The target is a FeoA-like domain protein from Candidatus Izimaplasma, of a family associated with ferrous iron transport. Its binding site spans strands and neighboring helices, mixing hydrophobic and charged side chains.

Target sequence: MNITDLNKFDKAVIVAFNGIGKEFRSRLMDMGIYENAHVVLLNKLSFGSLYLIEVDDIEICMRKADAIKIEVQK

Starting nanobody (VHH) sequence: QVQLQESGGGLVQAGDSLRLSCTTSGSTSDIDVMGWFRQAPGEEREFGASIIVNEYTKYADSVKGRFTISRDNAKNTVYLQMNSLKAEDTAVYYCAAGTSLNLEDENAYDYWGQGTQVTVSS

The predicted pose of the binder on its target:
């Protein structure tokens, strides 16, 4: 499952990144988004095109195309 | 390319209100988040407020309840309504924009305005 499969306020653990380019992965890691990070889905915005997540009290907005690439496990 | 232009700064007295505007020009397809940051003399630039499209807002604790961020998509403009201004709100206010990432981290924003000075005298 990936971030887009979560419901609002679901908690999950990041287990893999699928098809992410190295520059975008580096930006994610700089923000604390890495394998084994704990994530909470705070909201789905803009008719499901944007995903607001929380990692270690940091709020991060991402597009669906990027959120799909982040594999999680409940 | 995206260009941001702030306006509405000035000199006001403590307790006054002031409304800042930030107009976006150029290709806006890469803009999902807009925000306001501020920098007082001798201090690091700090997060003020952000808005995701027109649906989610976040505020720094120091301005929560006094400042309101809003967005007019038809005018490609983001506003910062600042009420009950205090001397400590004196700073250069910067508009910022980006597609995603950490809402409070200035390094996550890709586009920046030149800044507008807000001075609050007591």
């Amino acid at each position: 499952m990936n971030i887009t499969d979560l419901n609002k306020f679901d908690k999950a653990v990041i287990v893999a990144f699928n098809g992410i380019g190295k520059e975008f992965r580096s930006r994610l890691m700089d923000m604390g988004i890495y394998e084994n990070a704990h994530v909470v889905l705070l909201n789905k915005l803009s008719f499901g095109s944007l995903y607001l997540i929380e990692v270690d009290d940091i709020e991060i907005c991402m597009r669906k195309a990027d959120a799909i690439k982040i594999e999680v496990q409940k | 390319q995206v260009q941001l232009q702030e306006s509405g700064g000035g000199l006001v007295q403590a307790g006054d209100s002031l409304r800042l505007s930030c107009t976006t020009s150029g290709s806006t397809s890469d803009i999902d988040v807009m925000g306001w940051f501020r920098q007082a003399p001798g201090e690091e630039r700090e997060f003020g407020a952000s808005i995701i499209v027109n649906e989610y807002t976040k505020y720094a604790d120091s301005v929560k309840g006094r400042f309101t961020i809003s967005r007019d998509n038809a005018k490609n403009t983001v506003y910062l309504q600042m009420n009950s201004l205090k001397a400590e709100d004196t700073a250069v206010y910067y508009c910022a924009a980006g597609t995603s990432l950490n809402l409070e981290d200035e390094n996550a924003y890709d586009y920046w305005g030149q800044g507008t000075q807000v001075t609050v005298s007591s």

Numbering is sequential along each chain and follows no antibody scheme. The target's strands carry Leu45, Leu52, Glu59, Cys61 and Arg63, and its helices carry Arg27, Met31 and Asp66. All structures and outcomes reflect a computed view of the interface, not laboratory measurements. Each mutant is compared with its parent, the best design so far.

The first mutant has glycine in place of Leu103, a CDR3 residue that rests against target Glu59 and shares a backbone hydrogen bond with it. The predicted binding outlook is negative. Gly103 holds no steady contact, and contacts shift elsewhere. Lost packing and greater flexibility may unsettle the backbone pairing.

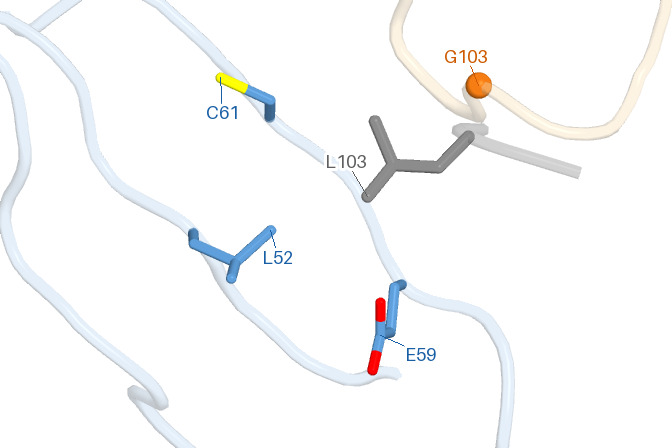
Glycine (orange) in place of Leu103 (gray), with target Leu52, Glu59 and Cys61 in blue. Throughout, dashed lines are the polar contacts of just the one model drawn; some don't hold up in repeat predictions, and the text doesn't count them.

The binder is next altered by lysine in place of Leu101, which in CDR3 touches target Arg27 and Met31 and pairs backbones with Cys61. Its modelled grip loosens. The backbone bond survives, but the packing is lost, and lysine's positive charge sits near Arg27, probably causing repulsion.

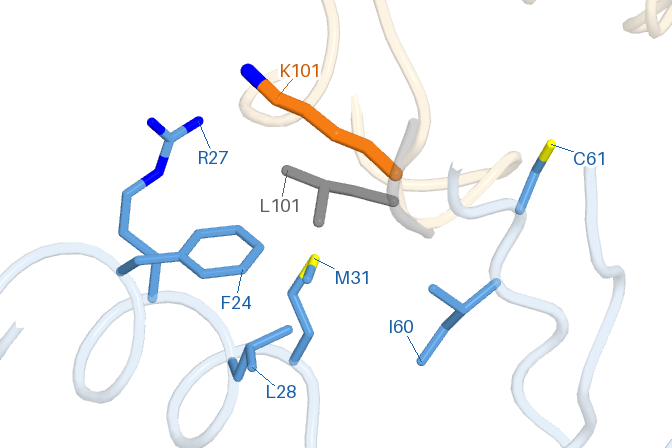
Lysine in place of Leu101, with target Arg27, Met31 and Cys61.

In CDR2, Glu55 lies against target Leu45 and hydrogen-bonds to the backbone of Ser46. The predicted effect of alanine in place of Glu55 is detrimental. The binder cannot be placed reliably, so the reason is uncertain, though alanine's side chain could not form that hydrogen bond.

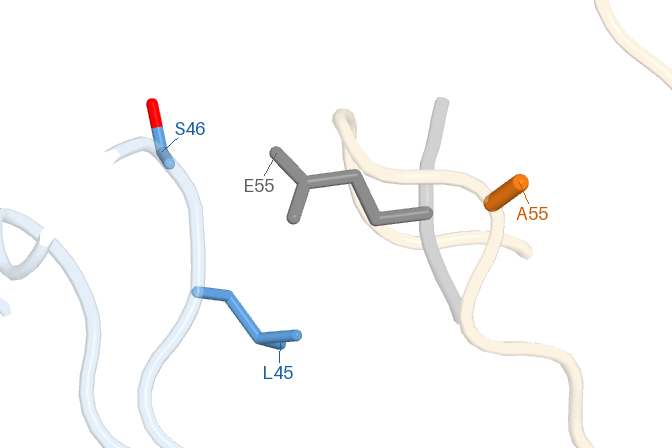
Alanine in place of Glu55, with target Leu45 and Ser46.

Proline in place of Tyr56 changes a CDR2 residue that contacts target Leu45 and Leu52 and hydrogen-bonds to Glu59. The computed affinity trails the parent's. No dependable bound arrangement emerges. Proline lacks the aromatic ring and hydroxyl, and may also distort the loop.

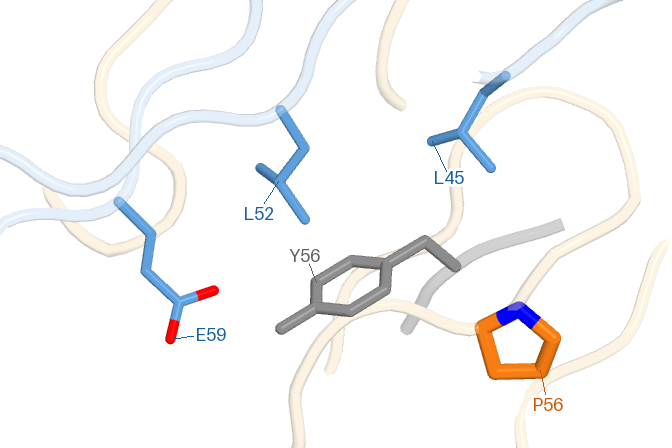
Proline in place of Tyr56, with target Leu45, Leu52 and Glu59.

Arginine in place of Leu101 alters the side chain lying against target Arg27 and Met31. This mutant is predicted to be a weaker binder. Like lysine, arginine keeps the backbone bond to target Cys61 but loses the packing and brings positive charge near Arg27, suggesting the same mismatch.

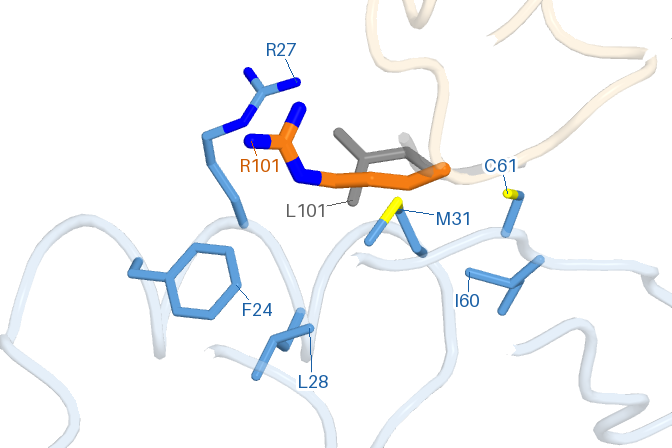
Arginine in place of Leu101, with target Arg27, Met31 and Cys61.

Another mutant carries arginine in place of Leu103, the backbone partner of target Glu59. The computed effect on binding is strongly unfavorable. The model finds no trustworthy placement, leaving the cause open. Although opposite in charge to Glu59, the long side chain may fit poorly here.

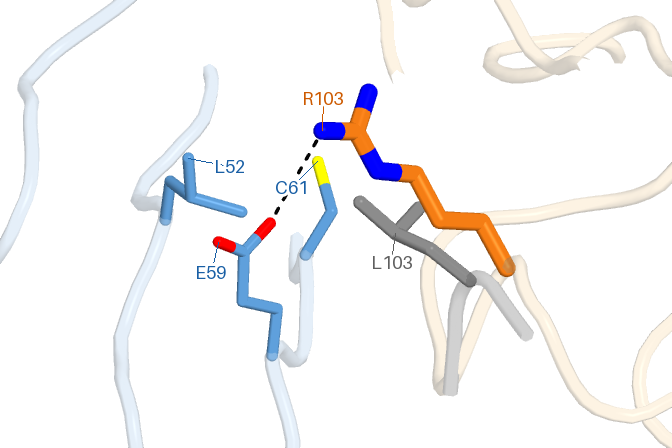
Arginine in place of Leu103, with target Leu52, Glu59 and Cys61.

Tyrosine in place of Glu55 puts an aromatic ring where glutamate meets target Leu45 and Ser46. The modelled outlook for binding is negative. As with alanine, the bound geometry is uncertain. Extra bulk apparently does not substitute for glutamate's interactions.

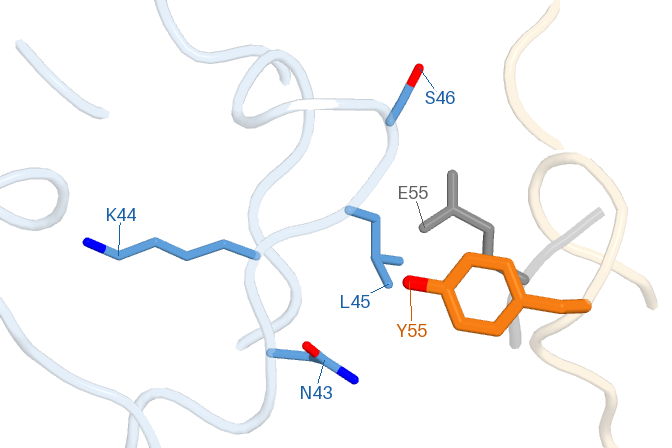
Tyrosine in place of Glu55, with target Asn43, Lys44, Leu45 and Ser46.

With valine in place of Glu55, the position facing target Leu45 and Ser46 becomes branched and nonpolar. The binder's predicted hold weakens. Valine only grazes Leu45 and makes no bond to Ser46, while binder Asp32 loses its packing against target Arg63. Glutamate's reach and polar tip both seem to matter.

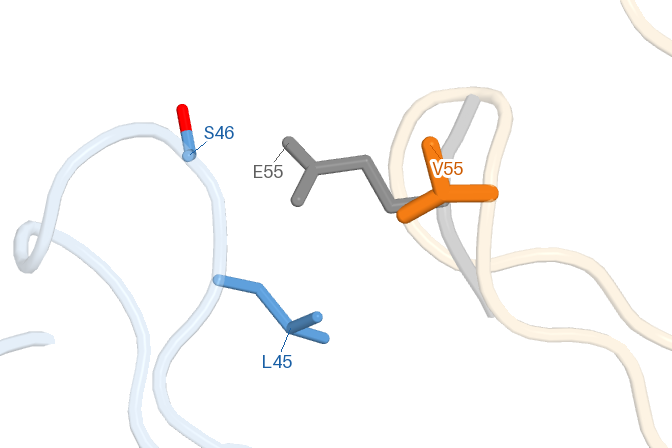
Valine in place of Glu55, with target Leu45 and Ser46.

Glycine in place of Tyr56 changes the residue spanning target Leu45, Leu52 and Glu59. The expected effect on binding is adverse, and the complex is not modelled with confidence. Since flexible glycine and rigid proline both fall short, the missing tyrosine side chain is the likely common cause.

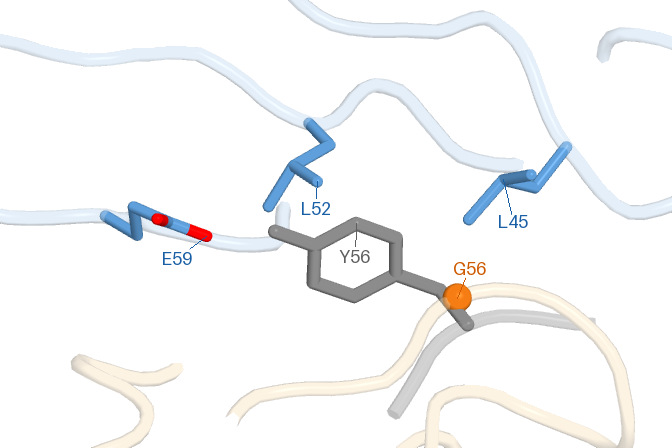
Glycine in place of Tyr56, with target Leu45, Leu52 and Glu59.

Asparagine in place of Leu103 puts a polar residue of similar size at the contact with target Glu59. Predicted affinity falls below the parent's. Asn103 makes no lasting contact, although binder Ser100 gains a backbone bond to target Cys61. Leucine's packing may be what aligns its own backbone with Glu59.

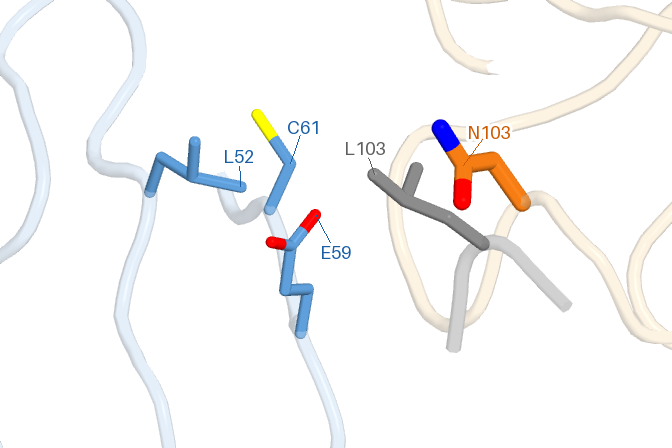
Asparagine in place of Leu103, with target Leu52, Glu59 and Cys61.

Asparagine in place of Ser100 alters a CDR3 residue that lightly brushes target Cys61. The mutant is a stronger binder in the prediction and becomes the parent. Asn100 nestles against target Phe24 and Met62 and hydrogen-bonds to Asp66 and the Arg63 backbone. Binder Ile52 and Thr99 gain contacts with target Leu52 and Arg63 respectively, while binder Leu101 leaves Met31. The longer amide probably reaches partners that serine cannot.

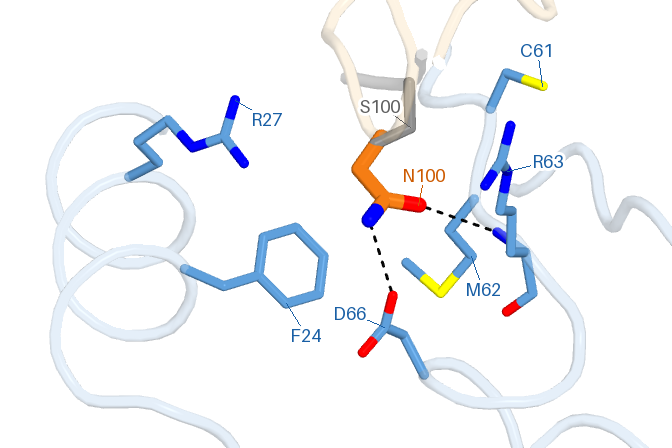
Asparagine in place of Ser100, with target Phe24, Met62, Arg63 and Asp66.

Serine in place of Thr99 removes a methyl group from a CDR3 residue hydrogen-bonded to target Arg63. The computed effect on binding is favorable, and the mutation is carried forward. Ser99 only skims target Arg27 and Arg63, without that bond, so the contacts do not explain the gain.

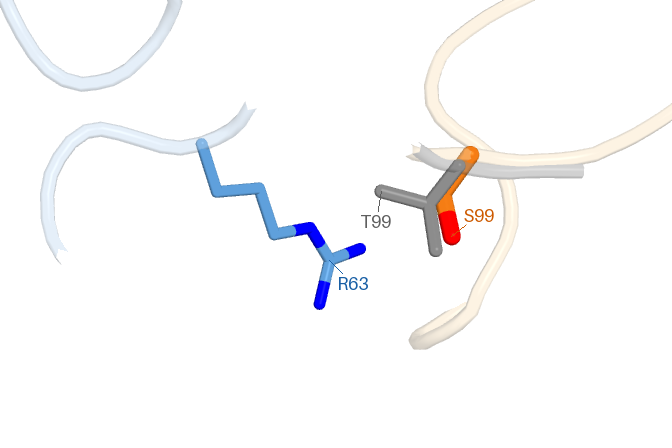
Serine in place of Thr99, with target Arg63.

Alanine in place of Leu101 shortens a residue whose steady contact in this parent is its backbone bond to target Cys61. The predicted outlook is negative. That bond persists, but binder Ile52, Tyr56 and Asn100 lose packing against target Leu52, Leu45 and Phe24 respectively, and Tyr56 settles against Glu59. Leucine may support the interface indirectly.

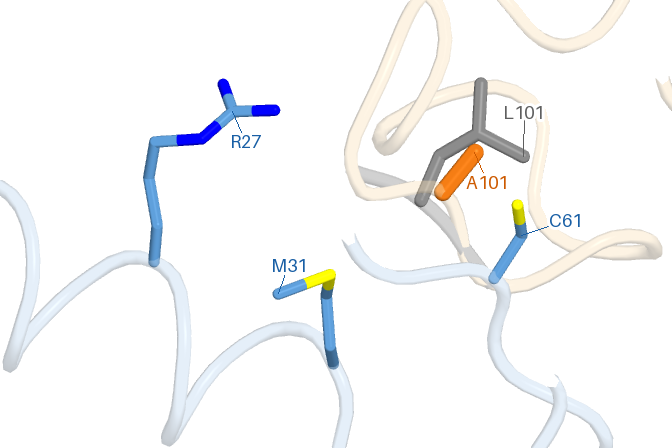
Alanine in place of Leu101, with target Arg27, Met31 and Cys61.

The binder is then altered by asparagine in place of Asp105, a CDR3 residue with no stable target contact. Its computed grip loosens. Asn105 just reaches target Asp30, and binder Tyr56 and Asn100 lose packing against target Leu45 and Phe24. These changes explain little, though aspartate might help shape the loop.

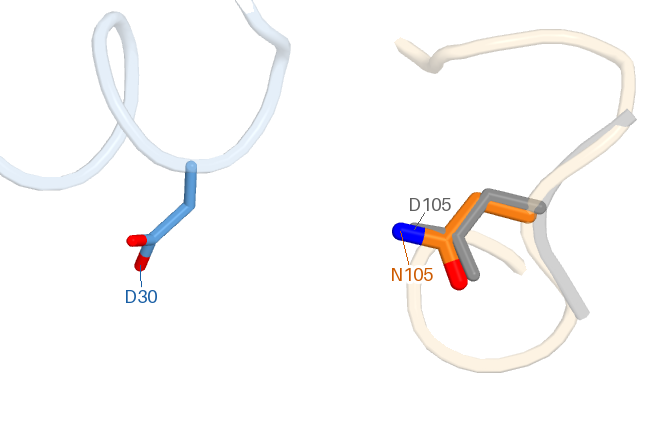
Asparagine in place of Asp105, with target Asp30.

Serine in place of Ala108 adds a hydroxyl to a CDR3 residue whose backbone hydrogen-bonds to target Arg27. The predicted affinity exceeds the parent's, and this mutant takes over as parent. The backbone bond remains, and no new contact accounts for the improvement. Packing against target Leu45 and Phe24 is lost as in the preceding mutant, suggesting that those losses are not decisive.

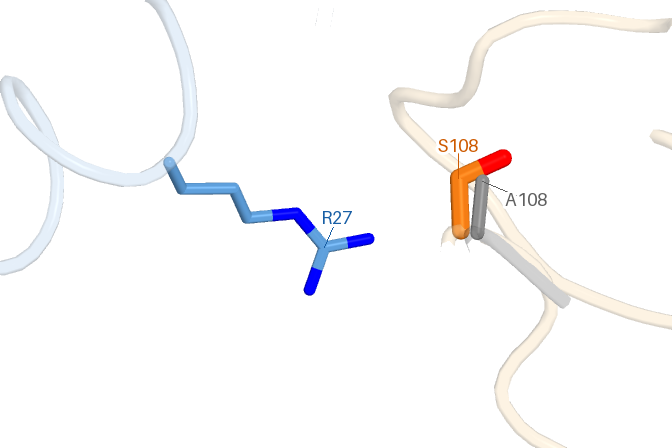
Serine in place of Ala108, with target Arg27.

Valine in place of Asn100 changes the side chain that touches target Met62 and hydrogen-bonds to Arg63 and Asp66. The modelled effect on binding is unfavorable. Valine sits against target Phe24 and Met62 and keeps a backbone bond to Arg27, but both side-chain hydrogen bonds disappear, as does the bond from binder Ser99 to Arg27. Packing alone seems insufficient here.

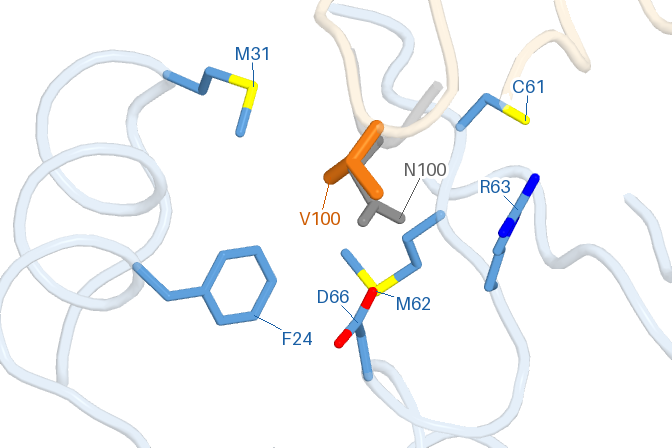
Valine in place of Asn100, with target Phe24, Met62, Arg63 and Asp66.

The best design combines serine in place of Thr99, asparagine in place of Ser100 and serine in place of Ala108. It is predicted to bind far better than the starting nanobody, with a confidently modelled interface.

Final sequence: QVQLQESGGGLVQAGDSLRLSCTTSGSTSDIDVMGWFRQAPGEEREFGASIIVNEYTKYADSVKGRFTISRDNAKNTVYLQMNSLKAEDTAVYYCAAGSNLNLEDENSYDYWGQGTQVTVSS

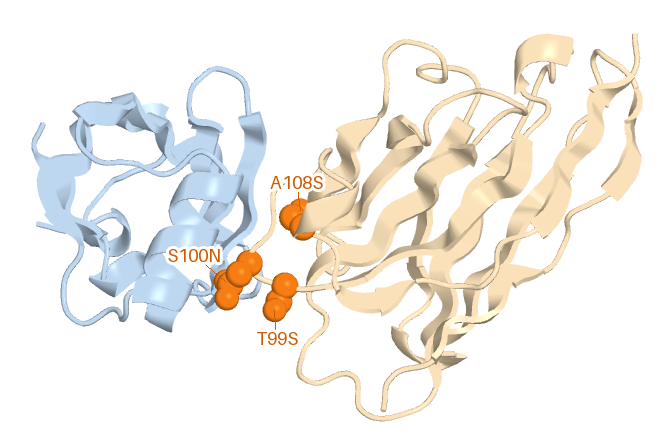
The final complex, with the target pale blue, the binder pale orange and the mutated side chains as orange spheres.

The predictions favor a CDR3 that pairs its backbone with target Glu59 and Cys61, with leucines at binder positions 101 and 103. Position 100 benefits from an amide that reaches target Asp66 and the Arg63 backbone. Serines at 99 and 108 and aspartate at 105 are also preferred, for less evident reasons. In CDR2, glutamate at 55 and tyrosine at 56 each combine packing on a target leucine with a hydrogen bond. Salt bridges from binder Asp32 and Lys58 to target Arg63 and Glu59 respectively also feature, though no mutant tests them. The predictions disfavor positive charge or alanine at 101, nonpolar valine at 100, and every replacement tried at 55, 56 and 103, above all arginine at 103.